The target was an aminotransferase class I/class II large domain-containing protein from Pentapetalae.

Target sequence: MNAVAEHIRNLESRSKRLKEALENCGWEVVQSCGGVSMVAKPSAYLNKTVKISRHSSGSGEKTATEQIKLDDSNIREAIVKATGLCINSGSWTGIPGYCRFTIALEESEFERALDCIAKFKSIVRAHS

Starting nanobody, numbered sequentially along the chain: EVQLVESGGGLVQAGGSLRLSCVASGISLRNKRLAWYRQPPGNERDWVATIENFGTFYADSVKGRFTVSRDNAKNTLYLQMNSLEPEDTATYYCWDPLNDIWGQGTLVTVSS

Folding the sequences together gives this model.
């Protein structure tokens, strides 16, 4: 099996895993861009008011708490504050209020992104 | 009350092996996405391995040497670590990100 074929299968596997993770965690996947990214709407999270304890790097302890009403203007920042996950807003894609999730990441970053998607659901569920 | 408790860490010579355990109470580990992370002294936590329904996944630095597995009957996640190197020295944590629950960690020290 050549390196190109293996790379394509890896991206296809990641696309399936990311889509399932997003949909199981309350996102609506609206676009998949050739196995390199995925655009999703944070449907389950909009208009919820939650307390977000900021993610403490490396310790699992939380150091600060703020209360946020989630909307399409603040959802990206809320995810970053809560989990450390960096995602691009949909405004670059011409689709306001949607978030782009990158698939073609270094392997540990991709796995961390999946973990952060799950963690964010847990944080919002605990405070809703 | 949900808890994850790691064990099995210790001092081992380079080239040696250890098996870490993460026992859960208050939740079932069946069919969950679960991860091992490690924190080397003075550094941030780094991803090591994940088990989920689609399979097992490993950081490049441990691929071929570490194996993650789960025993549903004992509600326990395992990390088998073979061919240990001094660079594997770290506190190892198990994590259930869907519940945002970390264990307290178990220290692994690999001497050259």
């Amino acid at each position: 099996m050549n390196a190109v074929a293996e790379h394509i299968r890896n991206l296809e596997s990641r696309s399936k895993r990311l889509k399932e993770a997003l949909e199981n965690c309350g996102w609506e996947v609206v676009q998949s861009c050739g196995g390199v990214s995925m655009v999703a709407k944070p449907s389950a999270y909009l208009n919820k008011t939650v307390k977000i304890s900021r993610h403490s790097s490396g310790s699992g302890e939380k150091t600060a708490t703020e209360q946020i009403k989630l909307d399409d203007s603040n959802i990206r920042e809320a995810i970053v504050k809560a989990t450390g996950l960096c995602i691009n807003s949909g405004s670059w894609t011409g689709i306001p209020g949607y978030c782009r999730f990158t698939i073609a990441l270094e392997e540990s970053e991709f796995e961390r992104a999946l973990d952060c998607i799950a963690k964010f659901k847990s944080i919002v569920r605990a405070h809703s | 009350e949900v808890q994850l408790v790691e064990s099995g860490g210790g001092l081992v010579q380079a080239g040696g092996s250890l098996r870490l355990s993460c026992v859960a109470s208050g939740i079932s580990l069946r069919n969950k996405r679960l991860a091992w992370y490690r924190q080397p002294p003075g550094n941030e936590r780094d991803w090591v391995a994940t088990i989920e329904n689609f399979g097992t996944f490993y950081a490049d630095s441990v691929k071929g040497r570490f194996t993650v597995s789960r025993d549903n009957a004992k509600n326990t996640l395992y990390l088998q670590m073979n061919s240990l190197e001094p660079e594997d020295t770290a506190t190892y944590y198990c994590w259930d990100p869907l519940n945002d629950i970390w264990g307290q960690g178990t220290l692994v020290t690999v001497s050259s």

All structures and effects were computed rather than measured, with each outcome resting on a model's assessment of the predicted interface.

## Mutant 1: two CDR2 rings

Phe54→Leu and Phe57→Ile replaced two of the binder's aromatic residues. Phe54 had rested against target Lys16, Arg17 and Glu20, and Phe57 against Arg17 and Glu111. The mutant was a far poorer predicted binder than its parent, the starting design, which was kept. It could not be placed reliably, perhaps because branched side chains cover Arg17 less well than flat rings.

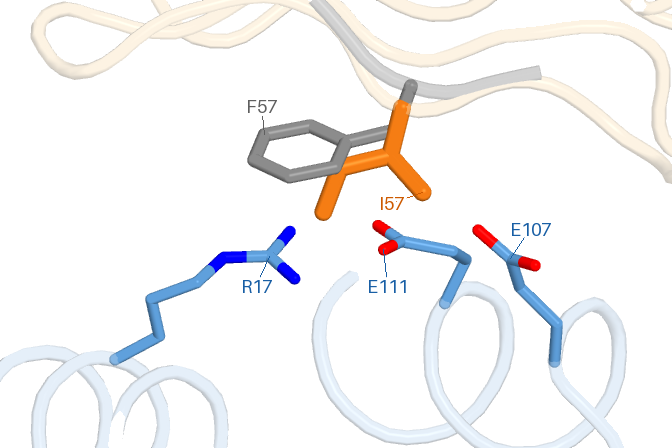
Phe57→Ile overlaid on the parent's pose, with the old side chain gray, the new one orange, and target Arg17, Glu107 and Glu111 blue. Only one of the repeated predictions is pictured each time, with dashes for its possible hydrogen bonds; the text counts only contacts that most of the models share.

## Mutant 2: size and charge in CDR3

Leu98→Phe enlarged a residue that touched target Ala118 and made backbone hydrogen bonds to Ser122 and Arg125. Asp100→Asn neutralized one lying against target Lys119. The pair was predicted to impair binding and was dropped. The pose was uncertain, but losing an acid near a lysine may have contributed.

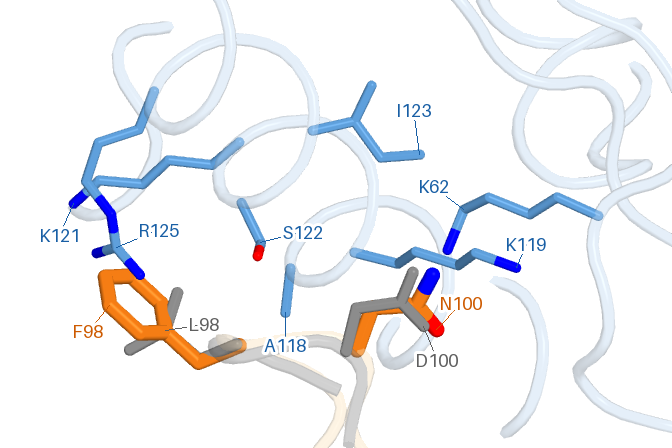
Leu98→Phe and Asp100→Asn on the parent's pose, near target Ala118, Lys119, Ser122 and Arg125.

## Mutant 3: positions 57 and 100

Phe57→Leu removed the ring beside target Arg17 and Glu111, while Asp100→Tyr added one beside target Lys119. The modelled interaction got much weaker, and the parent stayed. No dependable pose emerged, so either the missing ring or the missing acid could have been responsible.

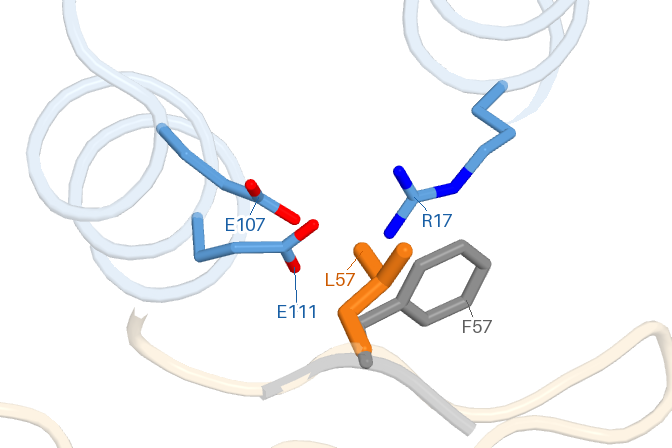
Phe57→Leu superimposed on the parent's pose beside target Arg17, Glu107 and Glu111.

## Mutant 4: positions 54 and 98

Phe54→Trp enlarged the ring against target Lys16, Arg17 and Glu20, and Leu98→Thr shortened the side chain on target Ala118. Together they were expected to hurt binding badly and were discarded. With the placement unclear, crowding at 54 and lost nonpolar contact at 98 were both plausible.

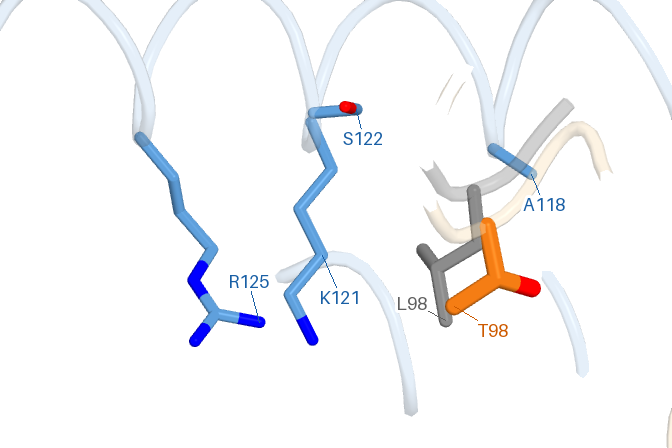
Leu98→Thr with target Ala118, Lys121, Ser122 and Arg125.

## Mutant 5: positions 33 and 97

Arg33→Lys came with Pro97→Ile. In CDR1, Arg33 had formed salt bridges with target Glu111 and Asp115, hydrogen-bonded to the Glu111 backbone and touched Leu114. Pro97 had met target Asp115 and Ala118 and shared a backbone hydrogen bond with Lys119. This much poorer predicted binder was rejected. It lacked a trustworthy pose, possibly because lysine keeps arginine's charge but cannot bridge several partners as readily.

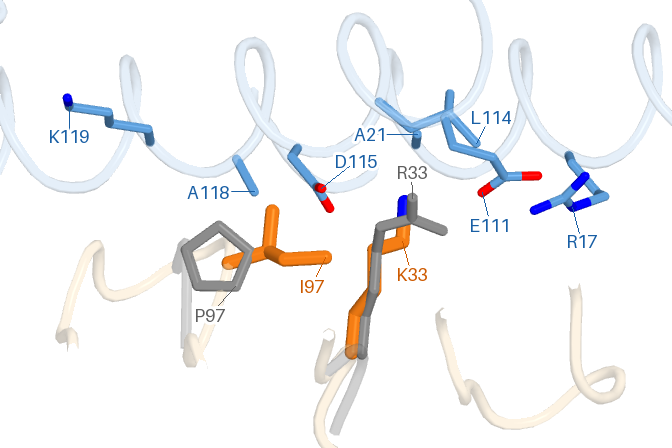
Arg33→Lys and Pro97→Ile on the parent's pose, near target Glu111, Leu114, Asp115 and Ala118.

## Mutant 6: two glancing contacts

Ala35→Thr and Tyr58→Gly changed residues that only grazed target Asp115 and Glu107, respectively. They were predicted to impair binding severely and were not retained. The pose was unresolved, and such faint contacts did not explain the loss, although glycine may have loosened CDR2.

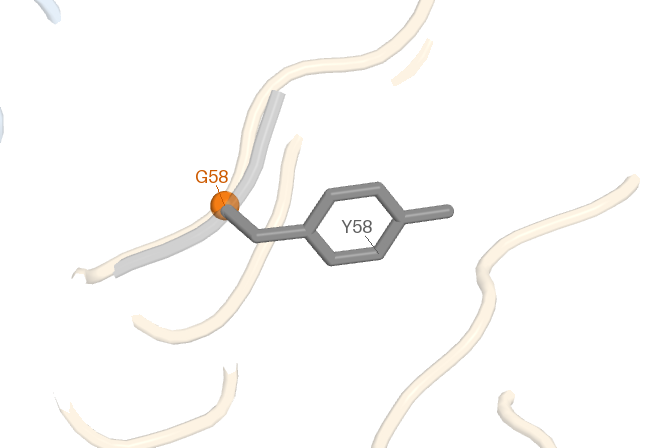
Tyr58→Gly on the parent's pose, with no target residue close enough to draw.

## Mutant 7: charges at 57 and 98

Phe57→Arg put a positive charge where the ring had met target Arg17 and Glu111, and Leu98→Glu put a negative one by target Ala118. The modelled interaction became far weaker, leaving the parent in place. No clear pose was found. Repulsion from Arg17 or the cost of burying an acid might have been involved.

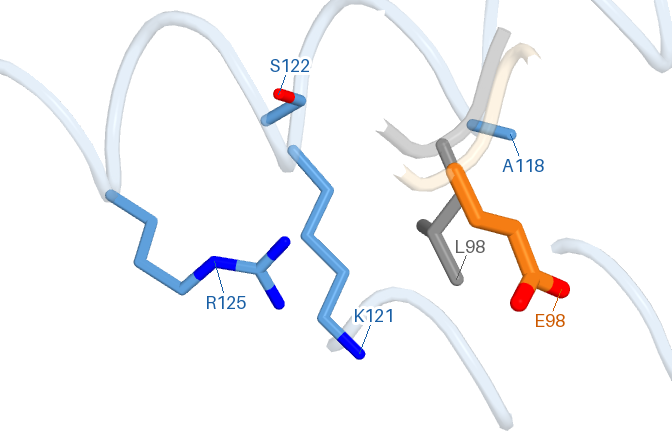
Leu98→Glu with target Ala118, Lys121, Ser122 and Arg125.

## Mutant 8: positions 33 and 50

Arg33→Lys again altered the partner of target Glu111 and Asp115, now alongside Thr50→Asn at a CDR2 residue that scarcely reached Glu111. The result was a far poorer predicted binder and was set aside. Its placement was unreliable. Suspicion fell on the lysine shared with mutant 5, though that mutation had not been tested alone.

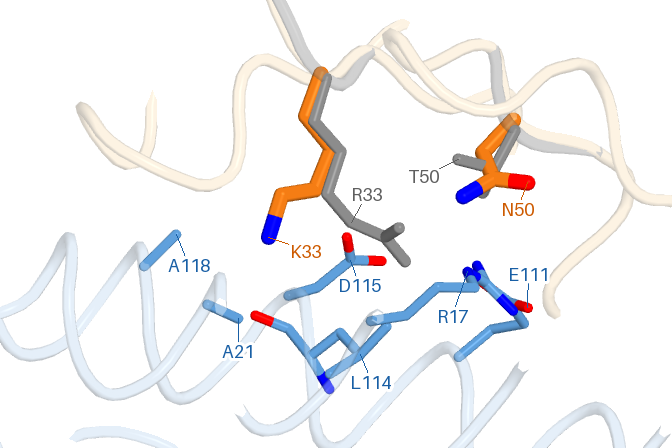
Arg33→Lys and Thr50→Asn overlaid on the parent's pose, near target Arg17, Glu111 and Asp115.

## Mutant 9: positions 50 and 57

Thr50→Arg lengthened the residue grazing target Glu111, and Phe57→Tyr added a hydroxyl to the ring on target Arg17 and Glu111. The combination was expected to hurt binding greatly and was dropped. The geometry remained uncertain, but another arginine might have crowded the binder's Arg33.

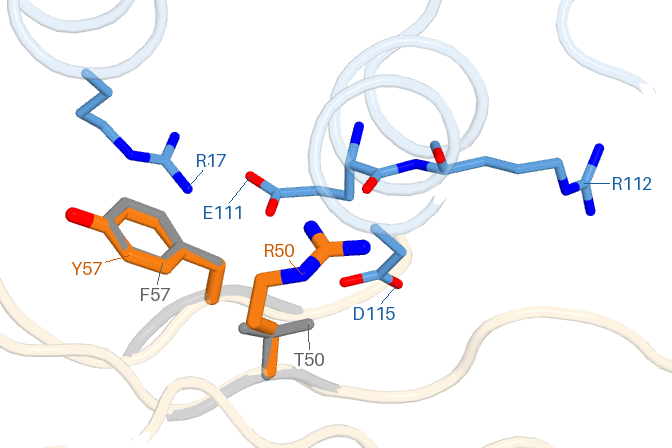
Thr50→Arg and Phe57→Tyr on the parent's pose, with target Arg17, Glu111, Arg112 and Asp115.

## Mutant 10: positions 58 and 98

Tyr58→Thr changed a residue marginally in contact with target Glu107, while Leu98→Asp replaced the leucine on target Ala118. The modelled interaction weakened sharply, so the parent was kept. There was no reliable pose, although this result and mutant 7 both fitted an acid being unsuitable at 98.

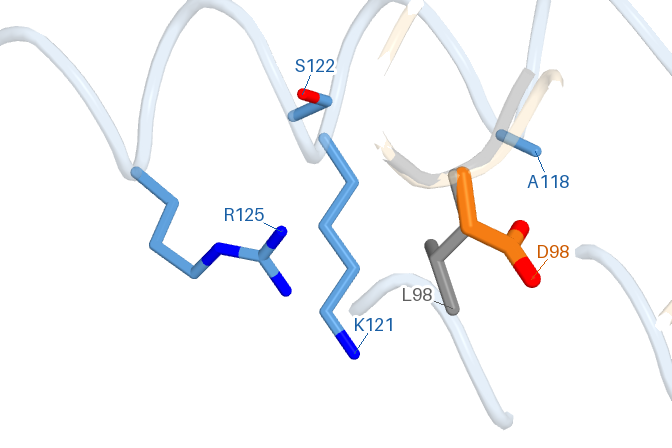
Leu98→Asp superimposed on the parent's pose near target Ala118, Lys121, Ser122 and Arg125.

## Mutant 11: neighbors in CDR3

Leu98→Phe and Asn99→Ser changed adjacent residues, both hydrogen-bonded to target Ser122 and Arg125. They were predicted to impair binding heavily and were discarded. The complex could not be modelled with confidence, but serine may have been too short to reach Arg125.

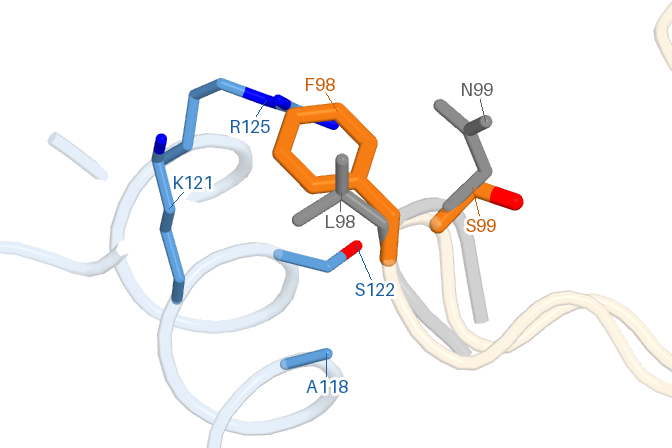
Leu98→Phe and Asn99→Ser on the parent's pose, with target Ala118, Lys121, Ser122 and Arg125.

## Mutant 12: two tyrosines

Phe57→Tyr, at the contact with target Arg17 and Glu111, was paired with Leu98→Tyr, at the contact with target Ala118. The mutant was a better predicted binder and became the parent.

Tyr57 stayed against Arg17 but no longer touched Glu111. Tyr98 kept Ala118 and the backbone hydrogen bond to Arg125, and also reached target Cys25. That extra reach may have helped, although neither mutation was isolated. Tyr57 was evidently tolerable, which cast suspicion on Thr50→Arg in mutant 9.

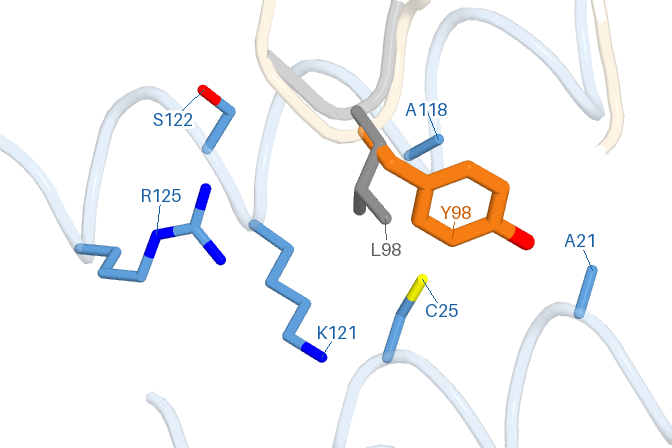
Leu98→Tyr among target Ala21, Cys25, Ala118 and Arg125.

## Mutant 13: positions 33 and 57

Arg33→Ser removed the side chain bridging target Glu111 and Asp115, while Tyr57→Phe restored the original ring on target Arg17. The modelled interaction got far weaker, and neither mutation was kept. No convincing pose remained. Since the starting design had accommodated Phe57, the lost salt bridges seemed the likelier cause.

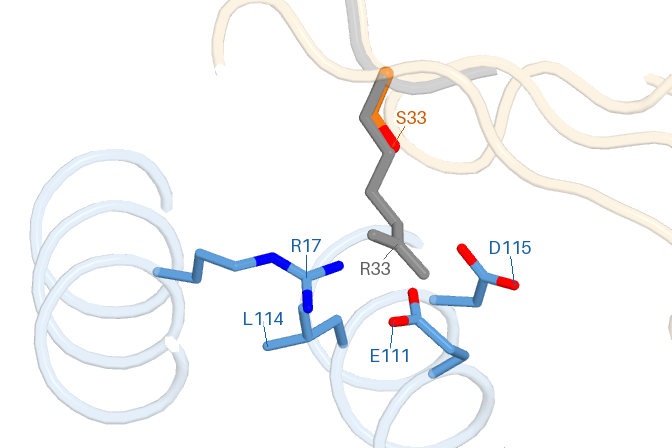
Arg33→Ser on the parent's pose, facing target Arg17, Glu111, Leu114 and Asp115.

## Mutant 14: positions 52 and 54

Glu52→Asp shortened the acid paired with target Arg17, and Phe54→Tyr extended the ring then resting on Arg17 and Glu20. They were predicted to improve binding, and both were carried forward.

Asp52 preserved the salt bridge. Tyr54 lay against target Lys16, Arg17 and Glu20 and hydrogen-bonded to Glu20. Adding a polar bond while keeping the ring plausibly suited this charged patch, though the shorter acid may also have contributed.

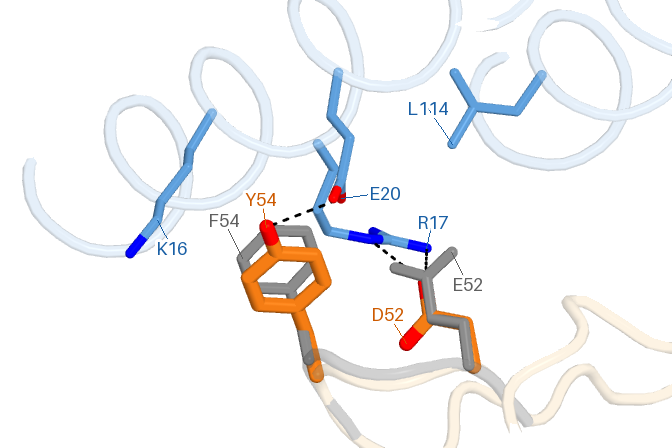
Phe54→Tyr and Glu52→Asp with target Lys16, Arg17, Glu20 and Leu114.

## Mutant 15: positions 97 and 98

Pro97→Val replaced the proline contacting target Asp115, Ala118 and Lys119, and Tyr98→Leu removed the ring on target Cys25 and Ala118. The pair was expected to help binding, making this mutant the new parent.

Val97 touched only Asp115, Leu98 moved to target Asn24, and the binder's Asp100 shifted from target Lys119 to Ser122. Binder Trp47 and Trp95 lost contact with target Glu107 and Lys119, respectively. These contacts did not readily explain the gain, though removing proline may have let CDR3 settle more comfortably.

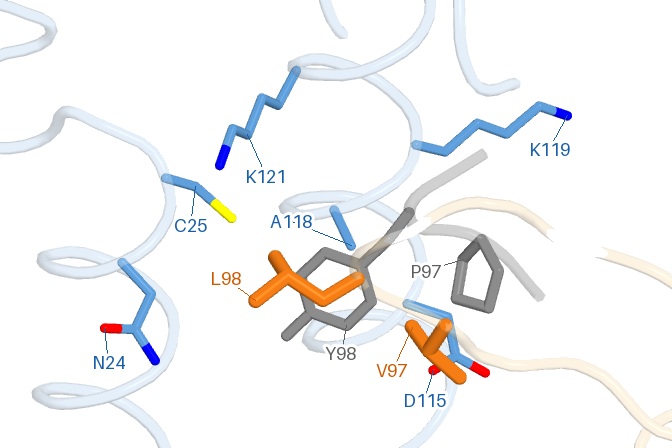
Tyr98→Leu and Pro97→Val with target Asn24, Cys25, Asp115 and Ala118.

## Mutant 16: positions 54 and 100

Tyr54→Glu replaced the ring that lay on target Lys16 and Arg17 and hydrogen-bonded to Glu20. Asp100→Gln neutralized the residue on target Ser122. This was a much poorer predicted binder and was rejected. Its pose was doubtful, but glutamate probably gave up the ring's packing and may have repelled Glu20.

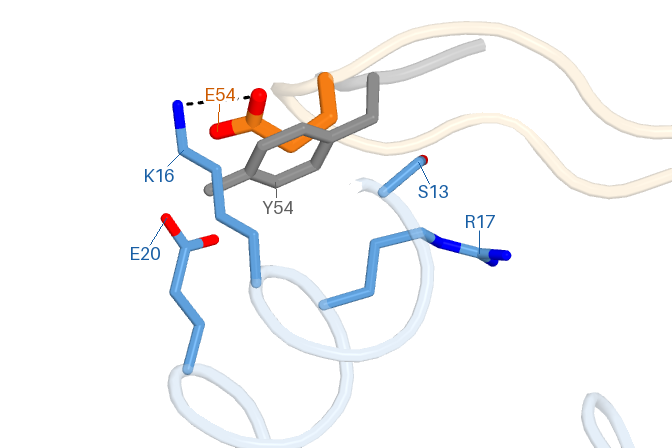
Tyr54→Glu beside target Ser13, Lys16, Arg17 and Glu20.

## Mutant 17: a ring at 33, a base at 50

Arg33→Tyr replaced the partner of target Glu111 and Asp115, while Thr50→Lys put a positive charge at a site just brushing Glu111. Predicted binding was greatly impaired, and the parent stayed. No secure placement emerged, suggesting that a nearby lysine could not stand in for the arginine.

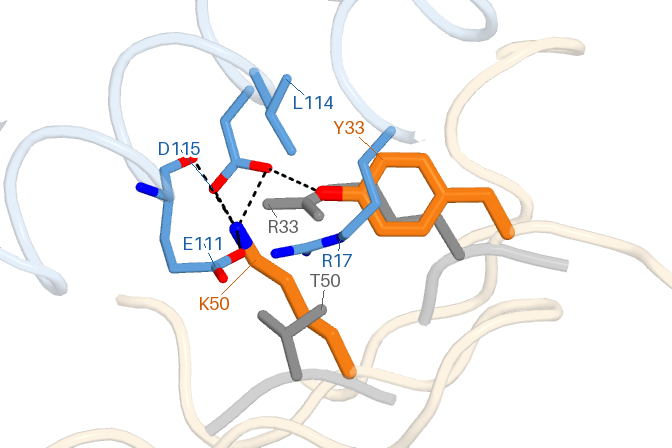
Arg33→Tyr and Thr50→Lys with target Arg17, Glu111, Leu114 and Asp115.

## Mutant 18: positions 98 and 100

Leu98→Tyr and Asp100→Ile changed the residues resting on target Asn24 and Ser122, respectively. They were expected to hurt binding substantially and were dropped.

Tyr98 hardly reached Asn24, while Ile100 still met Ser122. Elsewhere, binder Tyr57 lost the hydrogen bond to target Arg17 and the Glu111 contact it had by then acquired, although binder Trp47 and Thr50 gained contacts. The whole nanobody may have shifted. Tyrosine at 98 had accompanied a gain in mutant 12, so either its fit depended on Pro97 or losing Asp100 may have been the problem.

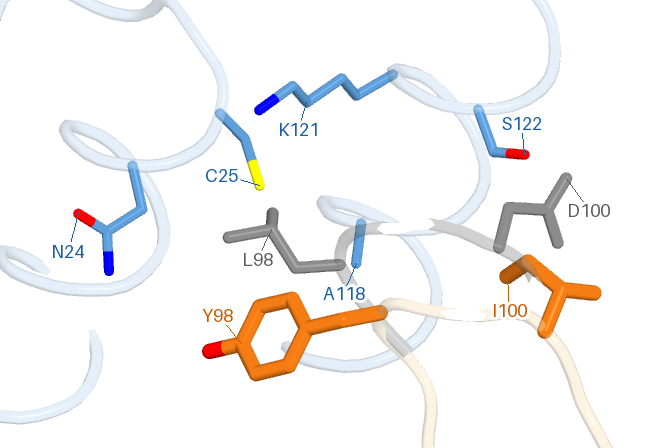
Leu98→Tyr and Asp100→Ile near target Asn24, Cys25, Ala118 and Ser122.

## Mutant 19: two lysines

Tyr57→Lys and Tyr58→Lys replaced neighboring CDR2 rings. Tyr57 had lain against target Arg17 and Glu111 and hydrogen-bonded to Arg17, while the Tyr58 backbone had bonded to target Glu107. The modelled interaction got much weaker, and the parent was retained.

Lys57 formed a salt bridge with Glu107 and a hydrogen bond with target Asn10 but left Arg17, and Lys58 only skimmed Glu107. The new polar contacts apparently could not make up for those lost.

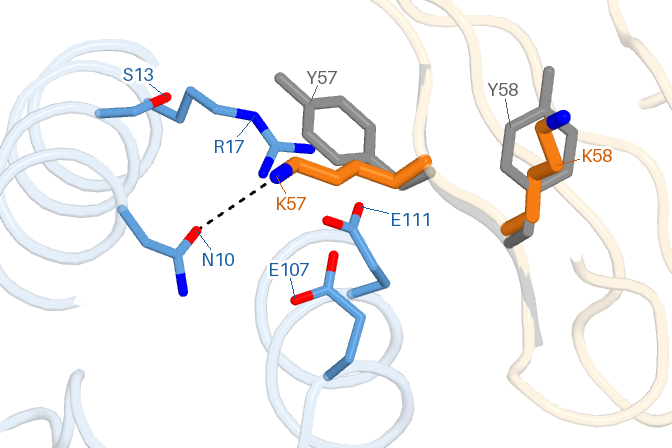
Tyr57→Lys and Tyr58→Lys with target Asn10, Arg17, Glu107 and Glu111.

## The final design and what the predictions favored

Mutant 15 was the best design overall, carrying Glu52→Asp, Phe54→Tyr, Phe57→Tyr and Pro97→Val. It was a far better predicted binder than the start, with moderate confidence in its modelled interface.

Final sequence: EVQLVESGGGLVQAGGSLRLSCVASGISLRNKRLAWYRQPPGNERDWVATIDNYGTYYADSVKGRFTVSRDNAKNTLYLQMNSLEPEDTATYYCWDVLNDIWGQGTLVTVSS

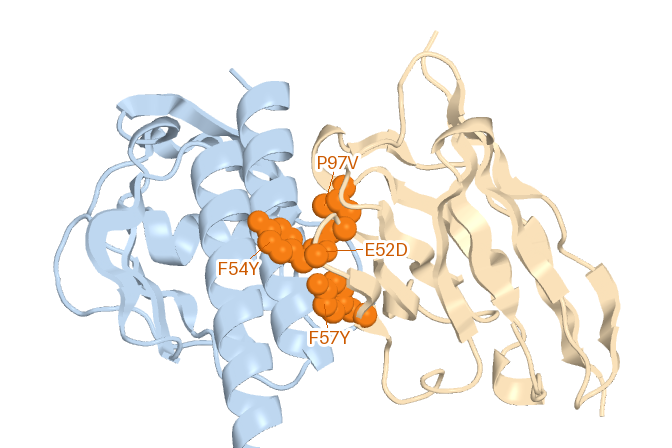
The whole final complex, with the target pale blue, the binder pale orange and side chains that differ from the start as orange spheres.

Because mutations always came in pairs, preferences at single positions remained inferences. At the center, the predictions favored binder Arg33 bridging target Glu111 and Asp115, supported by binder Tyr37, Trp47 and Trp95, with binder Lys63 pairing with target Glu107. Those supporting residues were never varied. Around target Arg17, they favored an acid at binder position 52 and aromatic rings at 54 and 57, best of all tyrosines, which can both pack and hydrogen-bond. In CDR3, they favored nonpolar Val97 and Leu98 together, with Asp100 retained.

The predictions argued against replacing the binder's Arg33, Tyr58 or Asp100, enlarging Thr50, putting aliphatic or charged side chains at 54 or 57, and placing an acid at 98. On this highly charged helical surface, they favored modest changes that preserved the existing salt bridges and CDR2 rings over the addition of new charges.